Minibinder mutations against an Ignicoccus hydrogenase maturation protease

The target was a hydrogenase maturation protease from Ignicoccus, or possibly one domain of it.

Target sequence: MRRALVLGLGNRNLGDDAVGSCLAEALAARAPEGVEVKDGDDMGLGLLGFLEGYDLVIFVDASPDVEDVEAFLIEAEKAELEEAREMVQDSHKAGPVALAVLAKKSGLFQGKAYFVAFKPESLCFMCKPSEASLERALKAAELVNKLLQKEGFPQFDLEGLRLDLIRTCEKSSVEASWAV

The site combined a glycine- and leucine-rich stretch (L45 to F50), a helical face bearing L81, R85 and V88, and a helix end with its following loop (L102 to L108). The binder was a 73-residue minibinder that met this surface mainly through two helices.

Starting sequence: REDSDEYSREERGFLMEVLERLGDNLERRPPEDEEEIEEILEIFAILFEDHPDLKEYVREILEKFKERRRRKR

A model of the two together, with the target as the first chain:
Amino acid sequence: MRRALVLGLGNRNLGDDAVGSCLAEALAARAPEGVEVKDGDDMGLGLLGFLEGYDLVIFVDASPDVEDVEAFLIEAEKAELEEAREMVQDSHKAGPVALAVLAKKSGLFQGKAYFVAFKPESLCFMCKPSEASLERALKAAELVNKLLQKEGFPQFDLEGLRLDLIRTCEKSSVEASWAV
Amino acid sequence: REDSDEYSREERGFLMEVLERLGDNLERRPPEDEEEIEEILEIFAILFEDHPDLKEYVREILEKFKERRRRKR
Repeated sequence: MRRALVLGLGNRNLGDDAVGSCLAEALAARAPEGVEVKDGDDMGLGLLGFLEGYDLVIFVDASPDVEDVEAFLIEAEKAELEEAREMVQDSHKAGPVALAVLAKKSGLFQGKAYFVAFKPESLCFMCKPSEASLERALKAAELVNKLLQKEGFPQFDLEGLRLDLIRTCEKSSVEASWAV
Repeated sequence: REDSDEYSREERGFLMEVLERLGDNLERRPPEDEEEIEEILEIFAILFEDHPDLKEYVREILEKFKERRRRKR
């Protein structure tokens, strides 16, 4: 049976950079058969192991380089390898392109990889994600479904996703119980 | 994702496993992709800036691979 992974990325402490991570959390309860969802947070290069064993991986992450929401196929050809090297040299961080290229070239992953990128509005420390970013995340979920369908996988039911997304993106870390 | 020491230790262990697989795969690959292999290893070296043992291991693989390229000229 073919397996797909939807991998949401982001830093829960940096405003709109949290949105890929909290979108993944909202989608996880809705995962159709053959599709798994993981919240990759900001683990970076440690995520290479998550890709092993899947035929399709769809990364969802914030990117300042897109105008709104866009989906890209990552081919892991010479051009993508050069792009990955340049981005890593500039940022010292492995984003979706570098992760996919490194996983493919290391033999960990032989399937298709897509990057669904959405533009952040604000990266304010300890701020909640902006309303604009939440709207873009909903559009990103629609693109994820189009890619799943294109590749022959079942789609998520997106009914009510907006409310679930608001909840996961605004979720408190811990609430103390002091009732005795 | 709660304990930073456990998280860092797990990441380190996994990354060492990835590098071991990469080293094994590179020894078995045809030589026509030697420049690609060097680029992959350079990417890992940059990403391992804060992990001196992983960075050193990548540089050891790179050195062995550059030596192989010299002997083929």

All structures and binding changes here were computed predictions, not experimental observations. Each mutant was compared with the parent sequence, meaning the best design up to that point. Mutations always refer to the binder.

With L22G+E42R present, the binder's hold was predicted to loosen. L22 in helix 1 had rested against target S106, and E42 in helix 2 had grazed target R85. The mutant could not be placed reliably, so its contacts were unknown. Glycine removes a side chain and destabilizes helices, while arginine could repel R85, so either might have contributed.

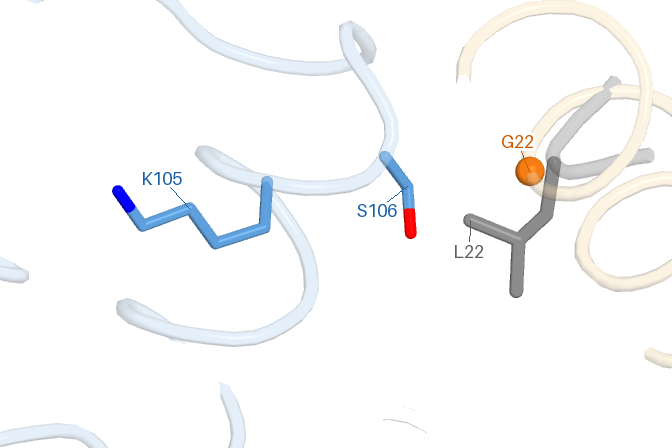
L22G overlaid on the parent pose near target K105 and S106, with the old side chain gray, the new one orange and target residues blue. Dashes in these pictures mark polar contacts in a single prediction; some don't hold up in repeat predictions, and the text doesn't count them.

Following F14N+E49L, the binder was expected to bind far less tightly. F14 in helix 1 had covered target G46, L48 and G49, whereas loop residue E49 had only brushed target H92. Again the pose was uncertain. Glycines leave a flat surface that suits a ring, and a small polar asparagine probably covered it poorly, though E49L may have mattered too.

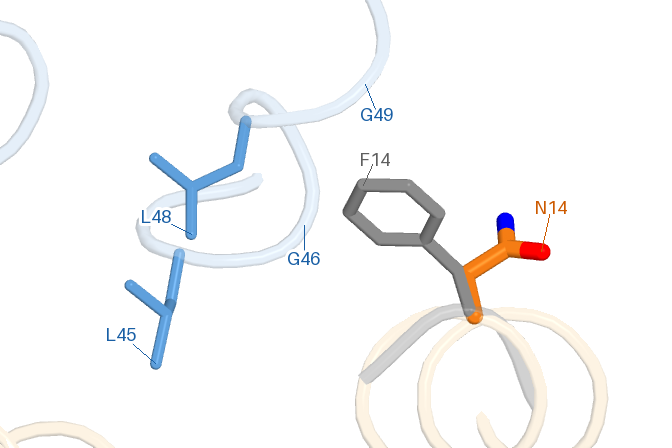
F14N overlaid on the parent pose near target L45, G46, L48 and G49.

Carrying F14M+L22I, the binder formed a predicted interaction about as strong as the parent's. M14 kept target G46 and reached M43 but left L48 and G49, while I22 added target L108 to S106. Elsewhere, binder E36 lost its salt bridge to target K105. Gains and losses may have cancelled, and the parent was retained.

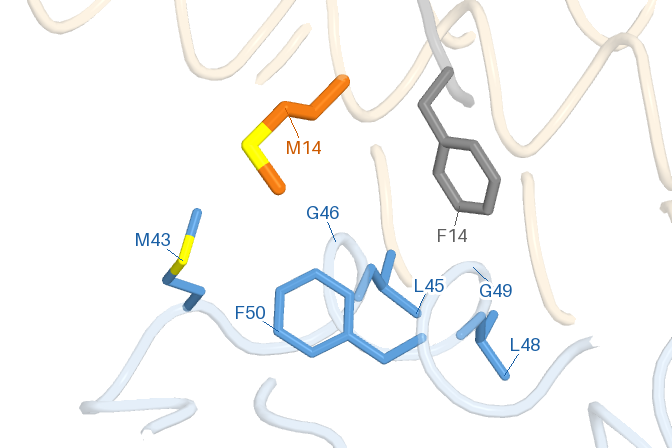
F14M beside target M43, L45, G46, L48, G49 and F50.

Predicted engagement of the target intensified with R28K+I40T. Position 28 in helix 1 made no lasting contact as either residue. In helix 2, I40 had lain against target L81 and K105, and T40 instead met L102, K105 and S106. A smaller, partly polar side chain may have suited that helix end, but neither mutation was tested alone. This mutant became the parent sequence.

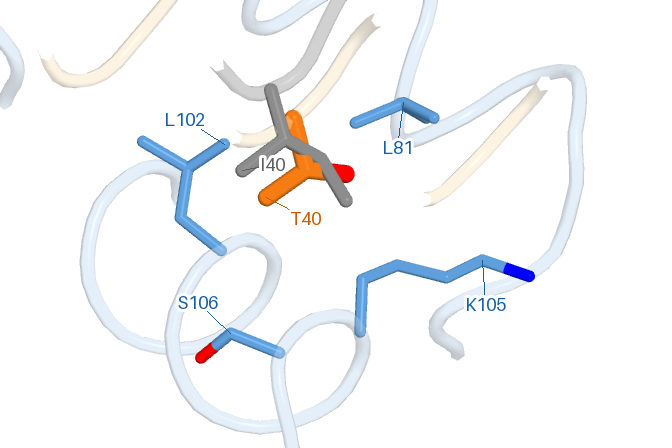
I40T among target L81, L102, K105 and S106.

Against that parent, F14Y was predicted to bind better. F14 had lain over target G46 and G49. Tyrosine kept the ring against G49 and added hydrogen bonds to the backbone of G49 and F50, suggesting that its hydroxyl made use of exposed main chain. Binder N25 also gained hydrogen bonds to the backbone of target S106 and G107. F14Y was carried forward.

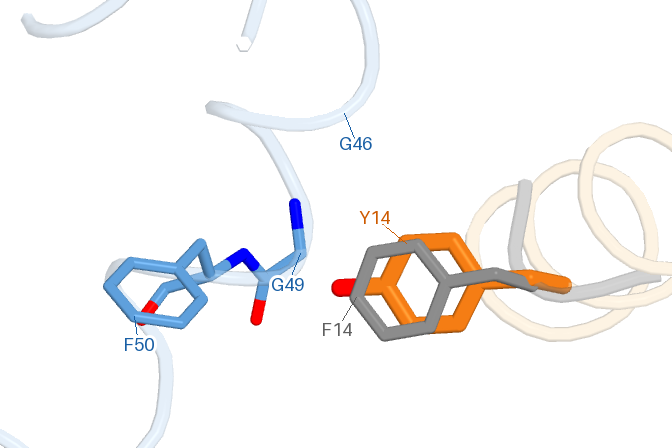
F14Y beside target G46, G49 and F50.

Once E39Q was introduced, the modelled hold loosened greatly. E39 in helix 2 had touched target L81 and formed a salt bridge with R85, whereas Q39 merely skimmed L81. Binder N25 also lost its bond to target S106. Glutamine is nearly the same size as glutamate, so the missing charge was the likely cause.

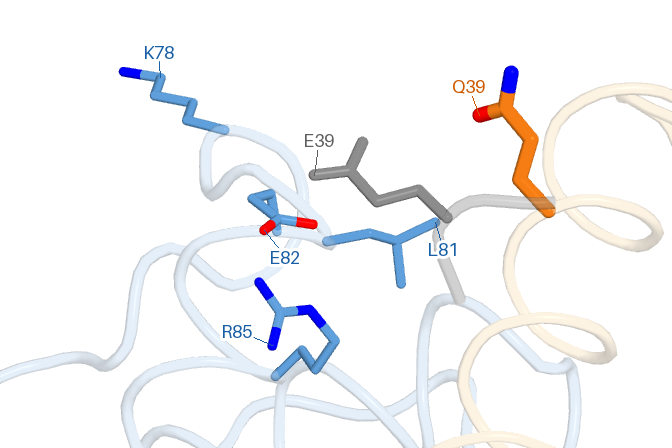
E39Q near target K78, L81, E82 and R85.

After Y14I+R29K, predicted binding was much weaker. I14 still touched target G49 but could not form tyrosine's hydrogen bonds. In the binder's loop, R29 had bonded to the backbone of target K105, while K29 found no regular partner. Binder contacts with target G107 and L108 also disappeared. Both positions lost hydrogen bonds, so this mutant could not separate their effects.

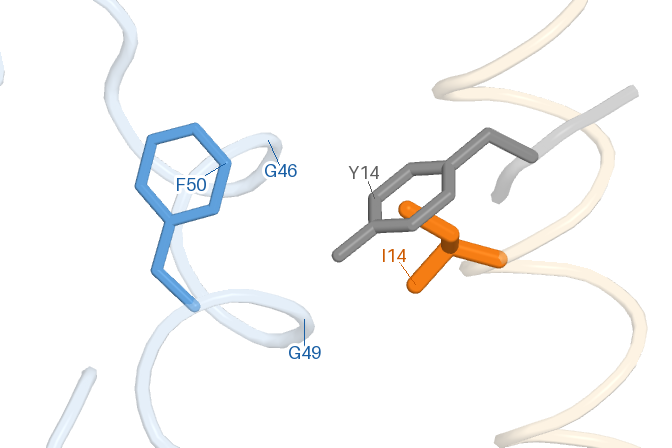
Y14I beside target G46, G49 and F50.

The R1N+E42D mutant formed a far weaker computed interaction than the parent. Position 1 stayed clear of the target before and after. E42 had a salt bridge to target R85 in this parent, which the shorter D42 did not make. Binder L22 also came away from target S106 and L108. Reduced reach at 42 was a plausible contributor, but was not isolated.

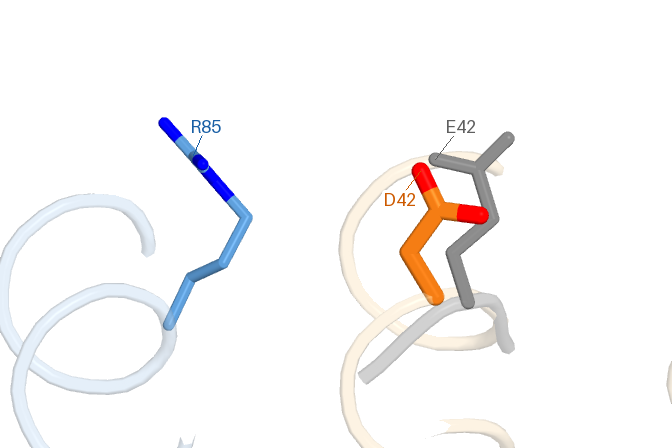
E42D near target R85.

With E39D, predicted engagement remained about the same. Aspartate gave up the contact with target L81 but preserved the salt bridge to R85. Alongside E39Q, this suggested that negative charge mattered more than length at this position. The parent kept E39.

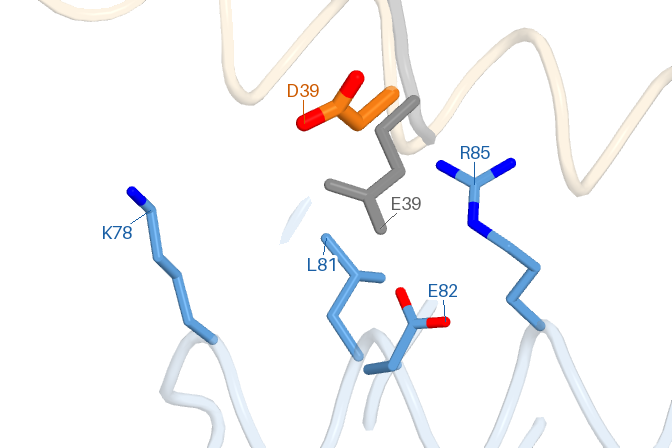
E39D near target K78, L81, E82 and R85.

Relative to the parent, Y14L+E42D was predicted to be far worse. L14 had no persistent contact where tyrosine had bonded to target G49 and F50, and binder contacts with target G107 and L108 were lost. D42 kept the R85 salt bridge this time, showing that aspartate could reach it. That pointed toward the loss of tyrosine, although E42D could not be cleared.

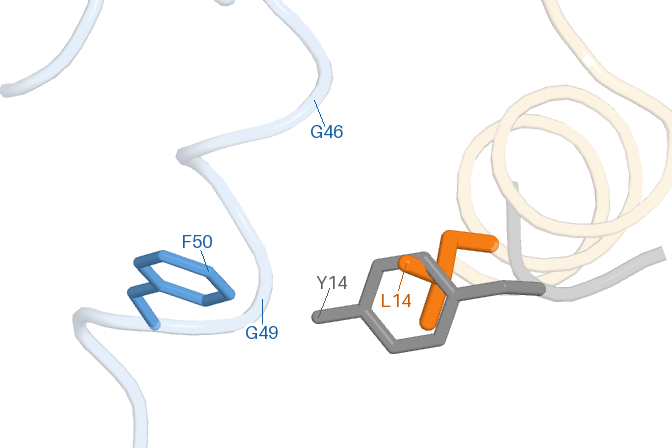
Y14L near target G46, G49 and F50.

With L22V+L26F in place, the hold was predicted to tighten. Both positions lay in helix 1 and kept their partners, with 22 against target S106 and L108, and 26 against S106. The contacts therefore did not explain the gain, though a smaller side chain one turn from a larger ring may have fitted more snugly. Both mutations entered the parent sequence.

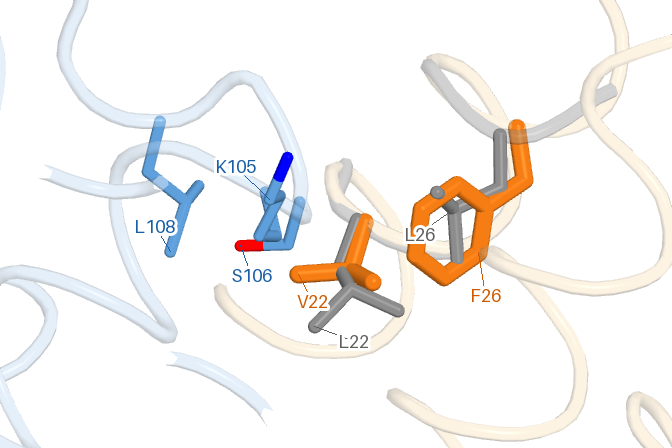
L22V and L26F beside target K105, S106 and L108.

Following F26H+I43L, the binder was expected to bind much less tightly. The more polar H26 lost phenylalanine's contact with target S106. I43 in helix 2 had nestled among target L81, R85, V88 and L102, and leucine kept all but L81. Binder Y14 also lost its bond to target F50. Either mutation could have disturbed the fit.

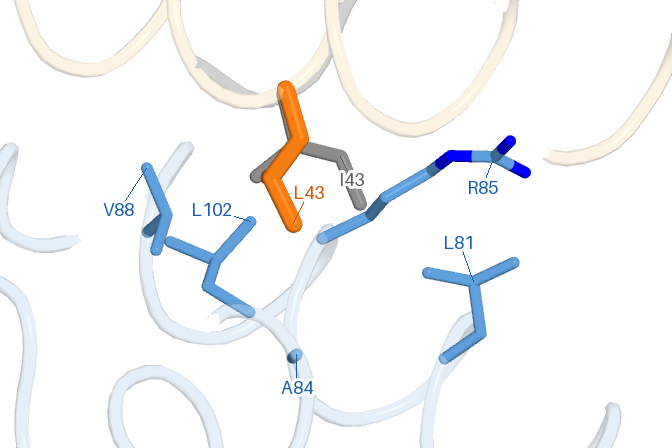
I43L among target L81, A84, R85, V88 and L102.

Carrying R29E, the binder roughly matched the parent in predicted strength. The hydrogen bond from position 29 to the target K105 backbone vanished, as did the close contact between binder E36 and K105. That bond thus seemed dispensable, making Y14I the likelier cause of the earlier Y14I+R29K result. The parent kept R29.

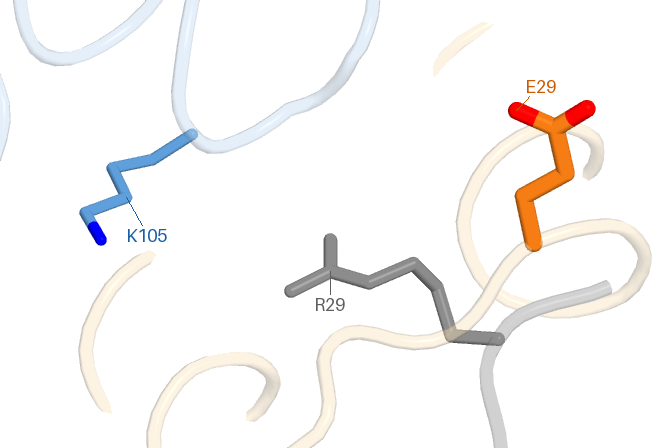
R29E near target K105.

Modelled engagement waned in the N25D+E39Q mutant. N25 in helix 1 had bonded to the backbone of target S106 and G107, which D25 only grazed. An amide can donate hydrogen bonds to backbone carbonyls, whereas a carboxylate cannot. Q39 leaned on target L81, which E39 had only brushed in this parent. Since E39Q had already been unfavorable alone, the cost of N25D remained uncertain.

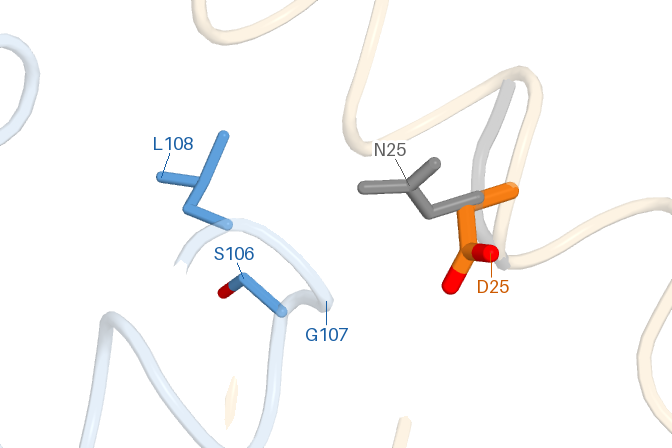
N25D beside target S106, G107 and L108.

Compared with the parent, H51I was predicted to bind better. This loop position after helix 2 had made no consistent contact as histidine, and isoleucine lightly touched target L45. It may have extended the nonpolar cover of L45, but so faint a contact did not fully explain the gain. H51I was carried forward.

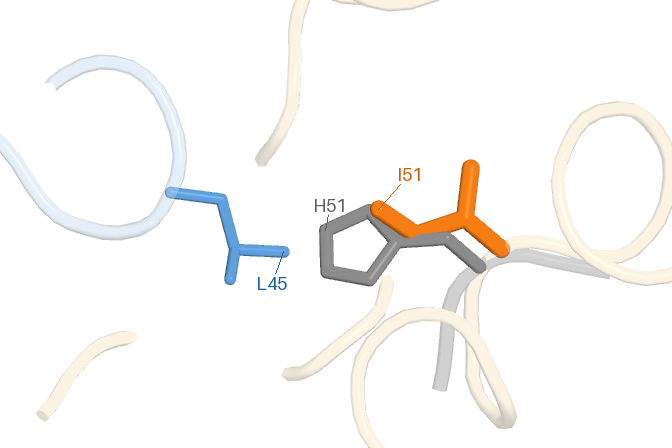
H51I near target L45.

When E39R was present, the predicted hold loosened. In this parent, E39 formed a salt bridge with target K78, while R39 only skirted L81 and E82. Binder Y14 also lost its bond to target F50. A positive charge probably sat poorly between K78 and R85, consistent with the glutamine and aspartate results.

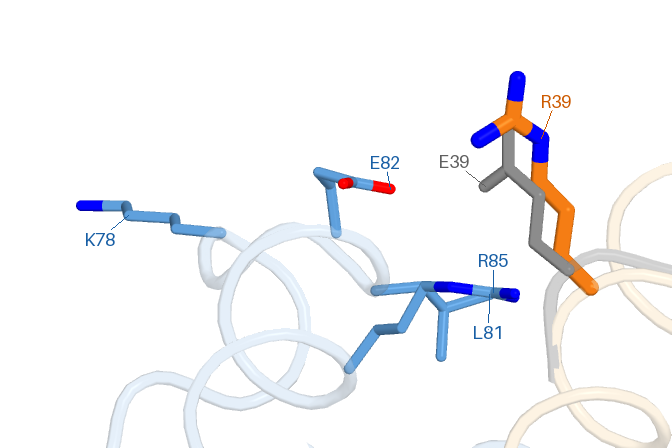
E39R near target K78, L81, E82 and R85.

After R1H+F44V, the binder was expected to bind less tightly. R1 had only glanced off target D42, and H1 made no stable contact. F44 in helix 2 had spanned target L48, L102 and S106, whereas valine just reached L102. An underfilled hydrophobic patch was the likelier explanation, though the mutations were not tested separately.

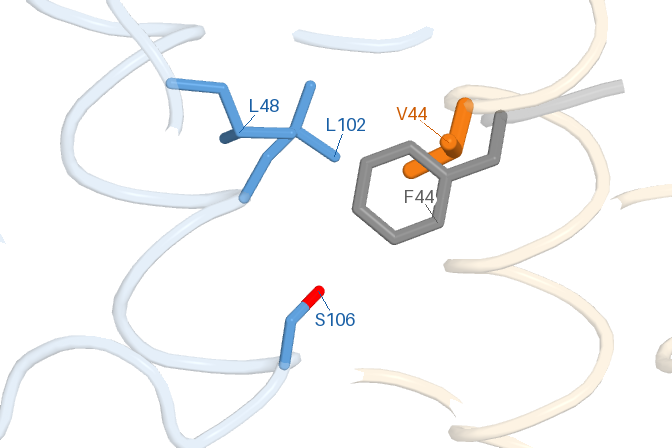
F44V near target L48, L102 and S106.

The best design overall carried F14Y+L22V+L26F+R28K+I40T+H51I. It was predicted to bind far better than the starting design, and its interface was modelled with confidence.

Final sequence: REDSDEYSREERGYLMEVLERVGDNFEKRPPEDEEEIEETLEIFAILFEDIPDLKEYVREILEKFKERRRRKR

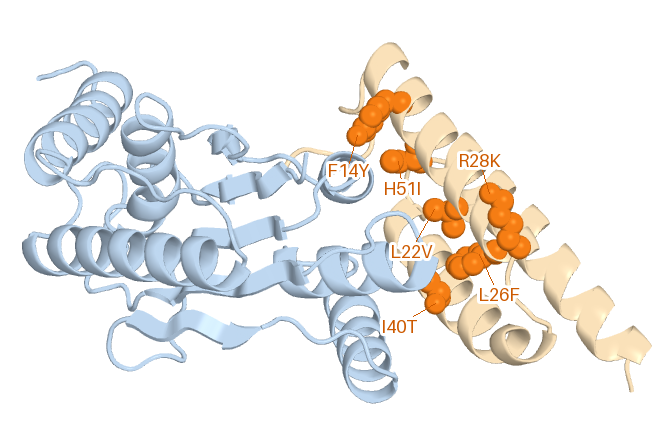
The final complex, with the target pale blue, the binder pale orange and side chains differing from the start as orange spheres.

For this target, the predictions favored a hydrophobic center with well-placed polar groups around it. In the binder, I43, F44, I46, L47 and F48 together covered target L45, L48, V88 and L102, and a large ring appeared preferable at 44. V22 and F26 lay against target S106, with V18 and V22 covering L108. I46, L47, F48 and V18 were never varied, nor were R21 and E36, which formed salt bridges with target E52 and K105.

The clearest predicted preferences were tyrosine at binder position 14, for the backbone of target G49 and F50, an acid at 39, facing target K78 and R85, and isoleucine over histidine at 51. Asparagine at 25, bonded to target S106 and G107, and threonine at 40 had less direct support, while 29 tolerated charge reversal. The predictions argued against glutamine or arginine at 39. On evidence from paired mutations only, they also discouraged asparagine, isoleucine or leucine at 14, glycine at 22, histidine at 26, aspartate or arginine at 42, leucine at 43 and valine at 44.